Side-chain substitutions in a minibinder

The target is a neurotransmitter-gated ion-channel ligand-binding domain-containing protein from Rhabditida.

Target sequence: MRRLCSAIIIIAVFSTFINGAKSPLEQKLFKNYDPKHRPVKQDSTTTQVAVYLSIGHIEKVDEYEQTMLVHGYLWATWTDEYLNWTPAENNNVTMLQIDSWQIWQPALALYNSARGNSWHLYMHGLPSTVFSSGKVWASGSFSFFVTCQFDFSEWPYDTQSCPIVIADWVYDLSRVNLSDPSGKPAVRLSYDPLGDANAKKHEYQKKF

Starting binder sequence: MDPALAFALFVQKQDPDVSGQKPDVEMIRLPDGNTYLVILTYYERNKDTGELEPKKVYAAIVDDNGDILFFDEVN

All structures and effects described here come from computation, not from experiment.

1. Consider E26I+I39L. Relative to the starting design, predicted affinity is lowered. Beforehand, the binder's Glu26 in strand 1 grazes target Met95, while Ile39 in strand 2 rests against target Met95 and Phe131. The variant cannot be placed reliably on the target, so its contacts offer no explanation. The starting design remains the current lead.

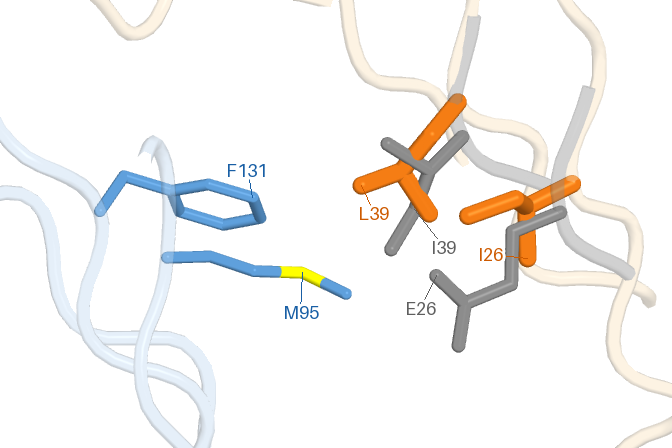
E26I+I39L beside target Met95 and Phe131, with old side chains gray, new ones orange and target residues blue. Here and below, any dashes link polar atoms that lie close in one sampled model; a bond that most other predictions lack is treated as absent in the text.

2. With I28R+L30N, the binder is predicted to outperform the current lead. In strand 1, Arg28 just reaches target Gln97 and Thr129, whereas Ile28 has no stable contact. Loop residue 30 lies against target Trp75 before and after, and binder Ala59 loses contact with target Phe131. Arginine may suit its polar neighbors, but neither substitution is tested alone. Both are carried forward.

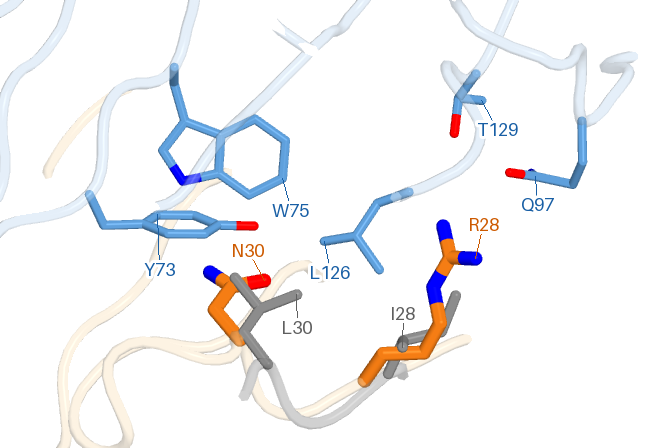
I28R+L30N with target Tyr73, Trp75, Gln97, Leu126 and Thr129.

3. The E26D+L37A variant's affinity is estimated to be lower than that of the current lead. Asp26 loses the light touch on target Met95, and Ala37 in strand 2 gives up leucine's packing against target Trp75 and Trp137. Binder Glu73 also loses its backbone hydrogen bond to target Lys135. Both shorter side chains probably lack reach, and neither is kept.

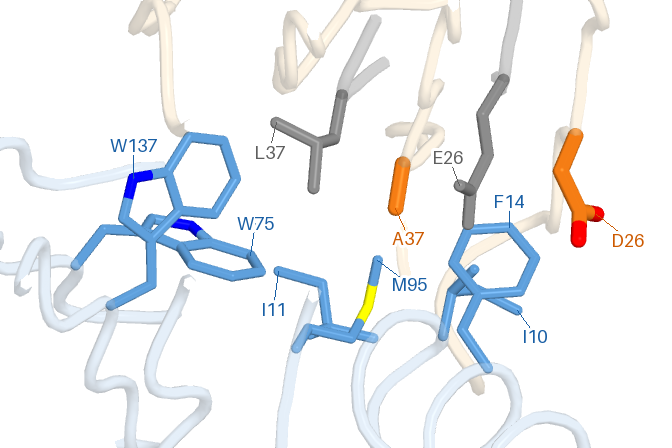
E26D+L37A with target residues including Trp75, Met95 and Trp137.

4. In the modelled complex, I39L+A59L is an affinity-reducing change. In the current lead, Ile39 meets target Met95 and Phe131, and Ala59 in strand 3 meets target Trp137. The variant has no dependable binding mode and is dropped. Leucine may fit poorly at 39, as trial 1 also suggests, or crowd the tryptophan at 59.

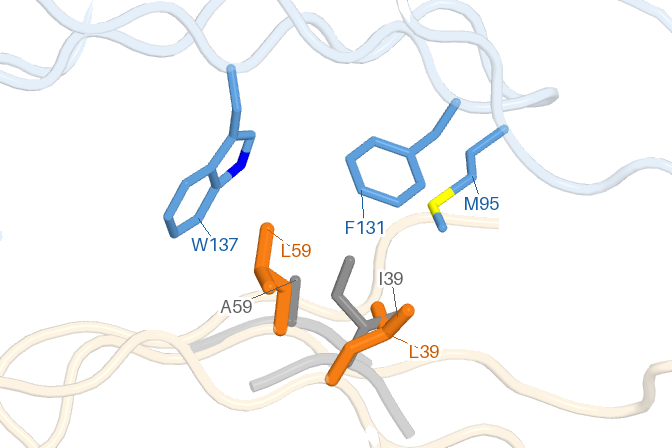
I39L+A59L with target Met95, Phe131 and Trp137.

5. All told, N30L+V74E is expected to bind more weakly than the current lead. Loop residue Glu74 retains valine's contacts with target Phe131, Ser133, Lys135 and Trp137, adding a salt bridge to Lys135 and a hydrogen bond to Trp137. However, residue 30 trades target Trp75 for Tyr73, and binder Leu52 and Glu73 lose backbone hydrogen bonds to target Asn92 and Lys135, respectively. These losses may outweigh the new polar bonds. The pair is set aside.

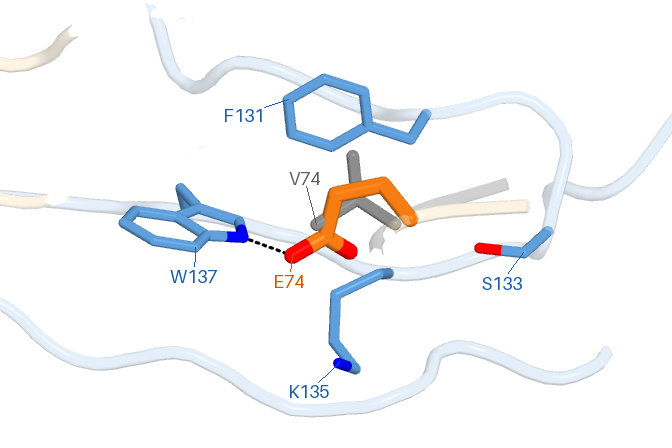
V74E with target Phe131, Ser133, Lys135 and Trp137.

6. For E53N+F70K, the prediction is strongly unfavorable. In the current lead, Glu53 in strand 3 only brushes target Asn92, but Phe70 in strand 4 nestles among target Ala50, Thr77, Trp137 and Pro181. Lysine plausibly suits this largely nonpolar patch poorly, though the variant yields no trustworthy placement to inspect. Neither substitution is retained.

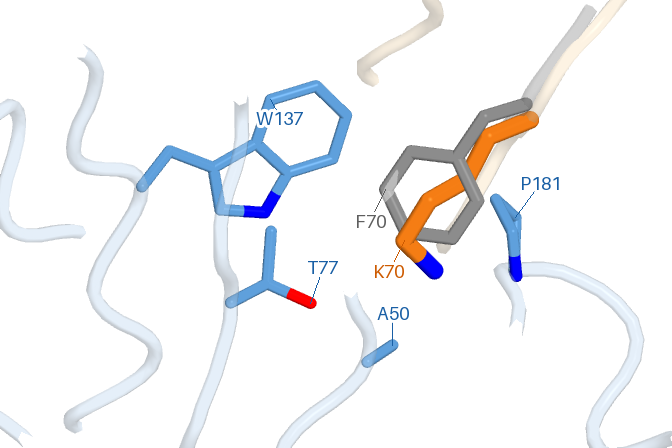
F70K with target Ala50, Thr77, Trp137 and Pro181.

7. Consider D72L. Relative to the current lead, computed affinity is sharply lowered. Asp72 in strand 4 forms a salt bridge with target Lys135, which uncharged leucine cannot supply, and the variant's position on the target becomes uncertain. This single substitution suggests that the charge pair matters, and Asp72 stays.

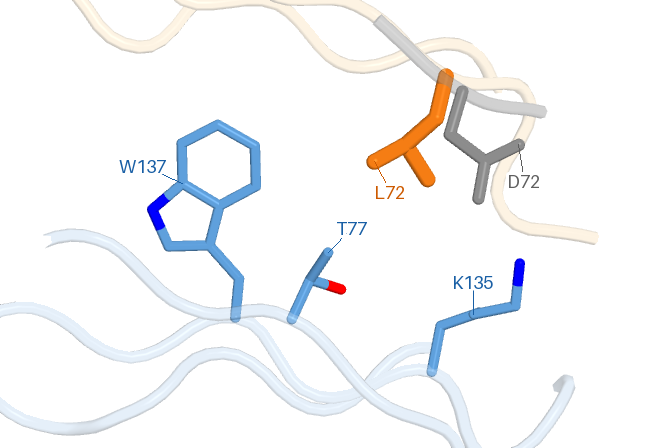
D72L with target Thr77, Lys135 and Trp137.

8. With P54Q+F70H, the binder is predicted to underperform the current lead by a wide margin. Pro54 in strand 3 ordinarily sits against target Asn92 and Thr94. Glutamine removes its rigidity, while histidine offers a smaller, more polar ring to the patch around target Trp137. Either could explain why no reliable complex emerges. Both are discarded.

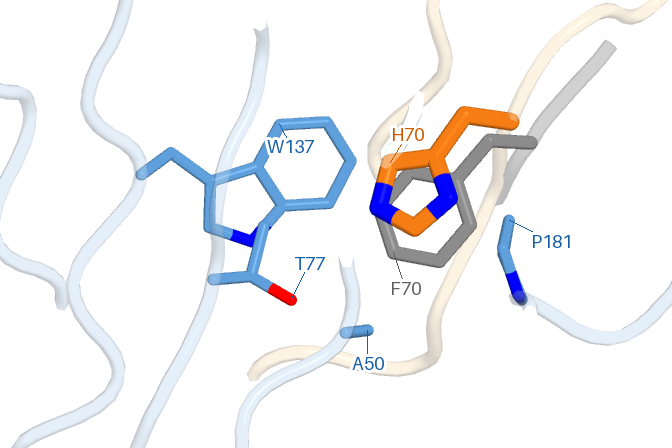
F70H with target Ala50, Thr77, Trp137 and Pro181.

9. The E73D variant's affinity is estimated to be higher than that of the current lead. This loop residue keeps its charge but shortens, and its backbone hydrogen bond to target Lys135 gives way to a glancing contact. Nearby, binder Phe70 gains packing against target Tyr52, and binder Asp72 gains a hydrogen bond to target Thr77. The benefit may therefore be indirect, through better seating of strand 4. E73D joins the current lead.

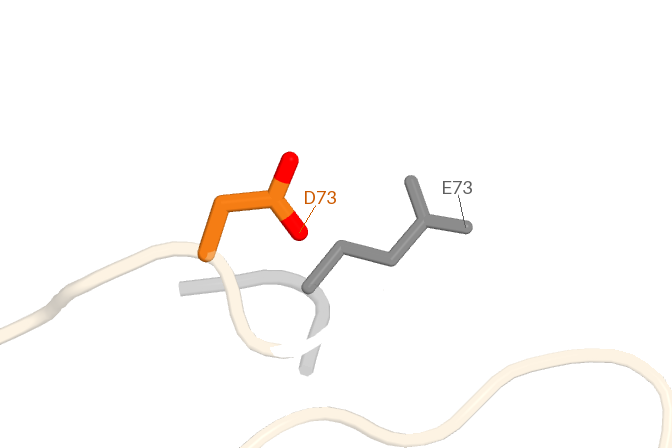
E73D, with no target residue near enough to be drawn.

10. In the modelled complex, A60G is an affinity-reducing change. Both residues only skim target Trp137, so contacts do not explain the result. Glycine generally favors strands less than alanine does and may loosen the binder's strand 3. Ala60 is retained.

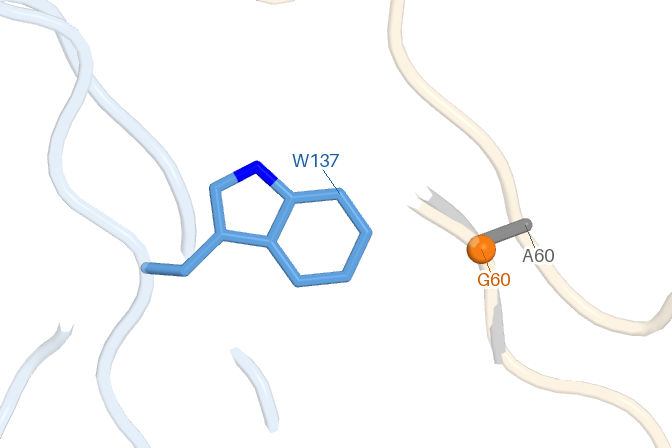
A60G with target Trp137.

11. All told, D73N+V74Q is expected to bind much more weakly than the current lead. Asn73 loses aspartate's faint contact with target Lys135. Gln74 still meets that lysine but lacks valine's packing against target Phe131 and Trp137 and its backbone hydrogen bond to target Ser133. The loop appears to lose much of its grip, and the pair is dropped.

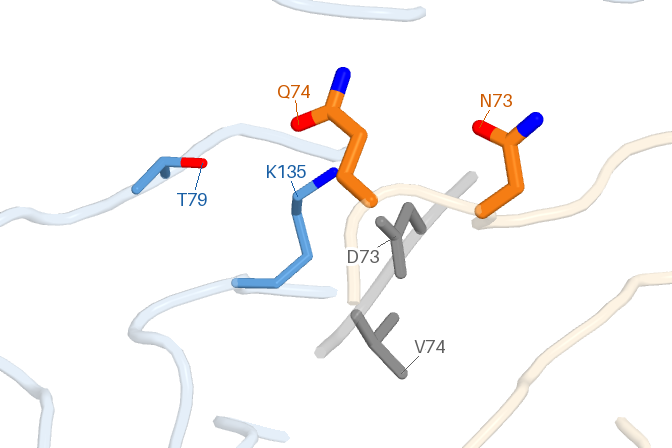
D73N+V74Q with target Thr79 and Lys135, the old binder overlaid on the new pose.

12. For V74Q alone, the prediction is strongly unfavorable. Gln74 keeps the contacts with target Phe131, Ser133 and Lys135 but loses target Trp137. This substitution thus suffices for a large setback without D73N, perhaps because compact, nonpolar valine fits the aromatic surface better. Val74 stays.

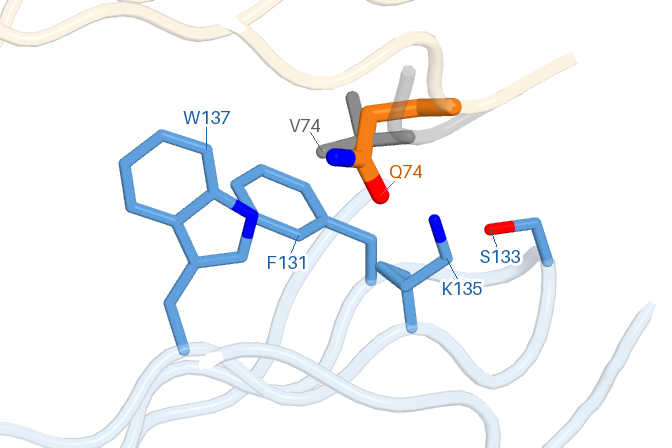
V74Q with target Phe131, Ser133, Lys135 and Trp137.

13. Consider L37Q. Relative to the current lead, predicted affinity is lowered. Leu37 spans target Trp75 and Trp137, whereas Gln37 meets only Trp137, and binder Val74 loses its own contact with that ring. As with alanine in trial 3, too little nonpolar surface is a likely cause. The current lead is unchanged.

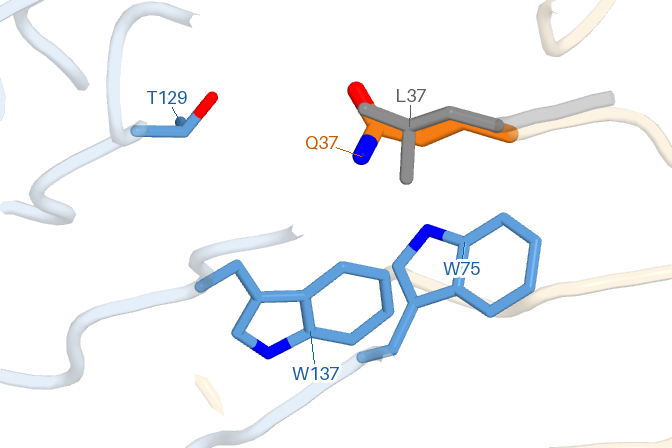
L37Q with target Trp75, Thr129 and Trp137.

14. With V74Y, the binder is predicted to fall far short of the current lead. Val74 tucks against target Phe131, Lys135 and Trp137, while the tyrosine variant cannot be positioned with confidence and is rejected. Together with the glutamate and glutamine results, this suggests that the site disfavors larger, more polar side chains.

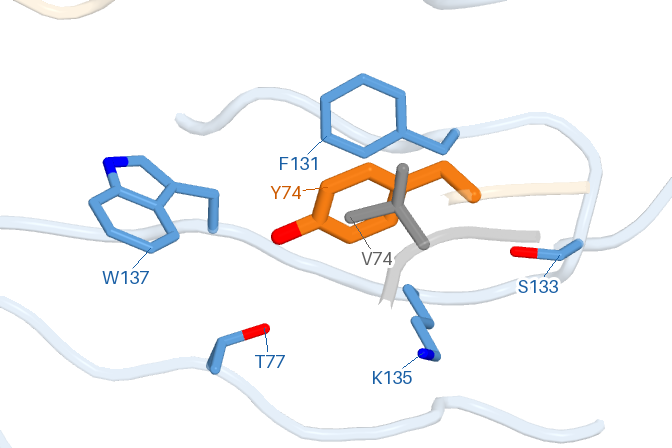
V74Y with target Thr77, Phe131, Ser133, Lys135 and Trp137.

15. The L37F+E51K variant's affinity is estimated to be higher than that of the current lead. Phe37 preserves the packing against target Trp75 and Trp137 and extends to target Thr129, while binder Pro54 picks up target Pro87. Residue 51 in strand 3 has no lasting target contact in either form. An aromatic ring at 37 may cover the tryptophans more fully, although the charge reversal could also contribute. Both are carried forward.

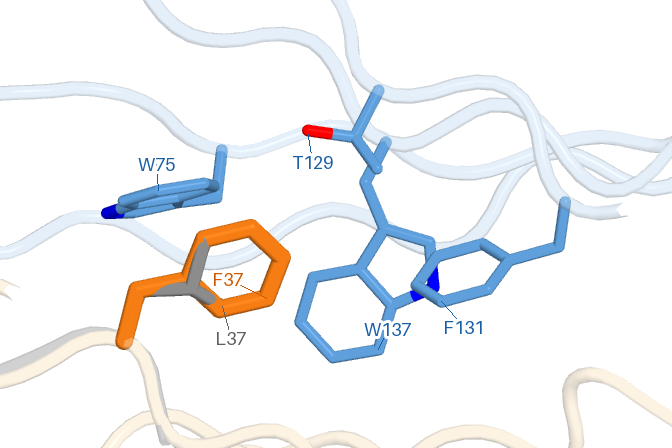
L37F with target Trp75, Thr129, Phe131 and Trp137.

16. In the modelled complex, P54K+F70D is a severely affinity-reducing change. In the current lead, Pro54 contacts target Pro87, Asn92 and Thr94, and Phe70 contacts target Ala50, Tyr52, Trp75, Thr77, Trp137 and Pro181. Charged side chains probably replace this packing poorly, though no reliable arrangement is found to show how. Neither is adopted.

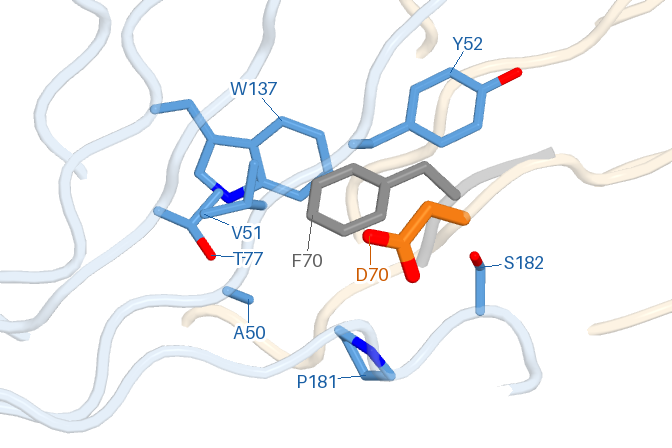
F70D, overlaid on the earlier design's pose, with target residues including Ala50, Tyr52, Thr77, Trp137 and Pro181.

The best design overall carries I28R+L30N+L37F+E51K+E73D and is predicted to bind far better than the starting design, with a confidently modelled interface.

Final binder sequence: MDPALAFALFVQKQDPDVSGQKPDVEMRRNPDGNTYFVILTYYERNKDTGKLEPKKVYAAIVDDNGDILFFDDVN

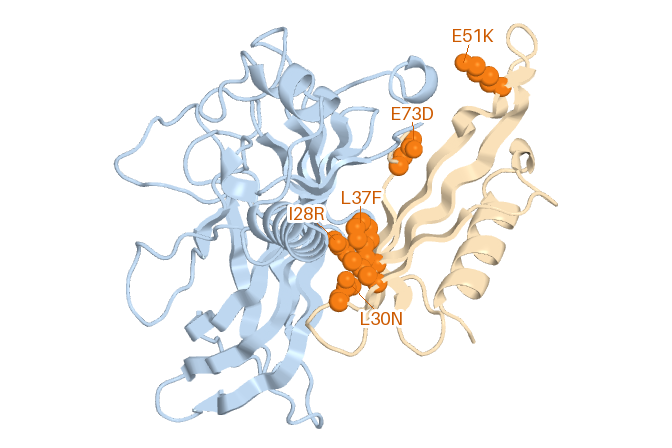
The whole final complex, with the target pale blue, the binder pale orange and side chains that differ from the start as orange spheres.

Against this target, the predictions favor nonpolar coverage of its Trp75, Phe131 and Trp137. The binder supplies this through phenylalanines at 37 and 70, compact Val74, and Ile39, Val57, Ala59 and Ile61, with Pro31 and Pro54 packing on neighboring patches. Among polar residues, they favor Asp72 paired with target Lys135, and aspartate over glutamate at 73, whose backbone again bonds to that lysine in the final model. Binder Arg28, Asn30, Phe37 and Lys51 are supported only as members of pairs.

Single substitutions argue against leucine at binder position 72, glycine at 60, glutamine at 37, and glutamine or tyrosine at 74. Less certainly, because the evidence comes from paired substitutions, the predictions also disfavor leucine at 39 or 59, alanine at 37, and polar or charged replacements for Pro54 and Phe70.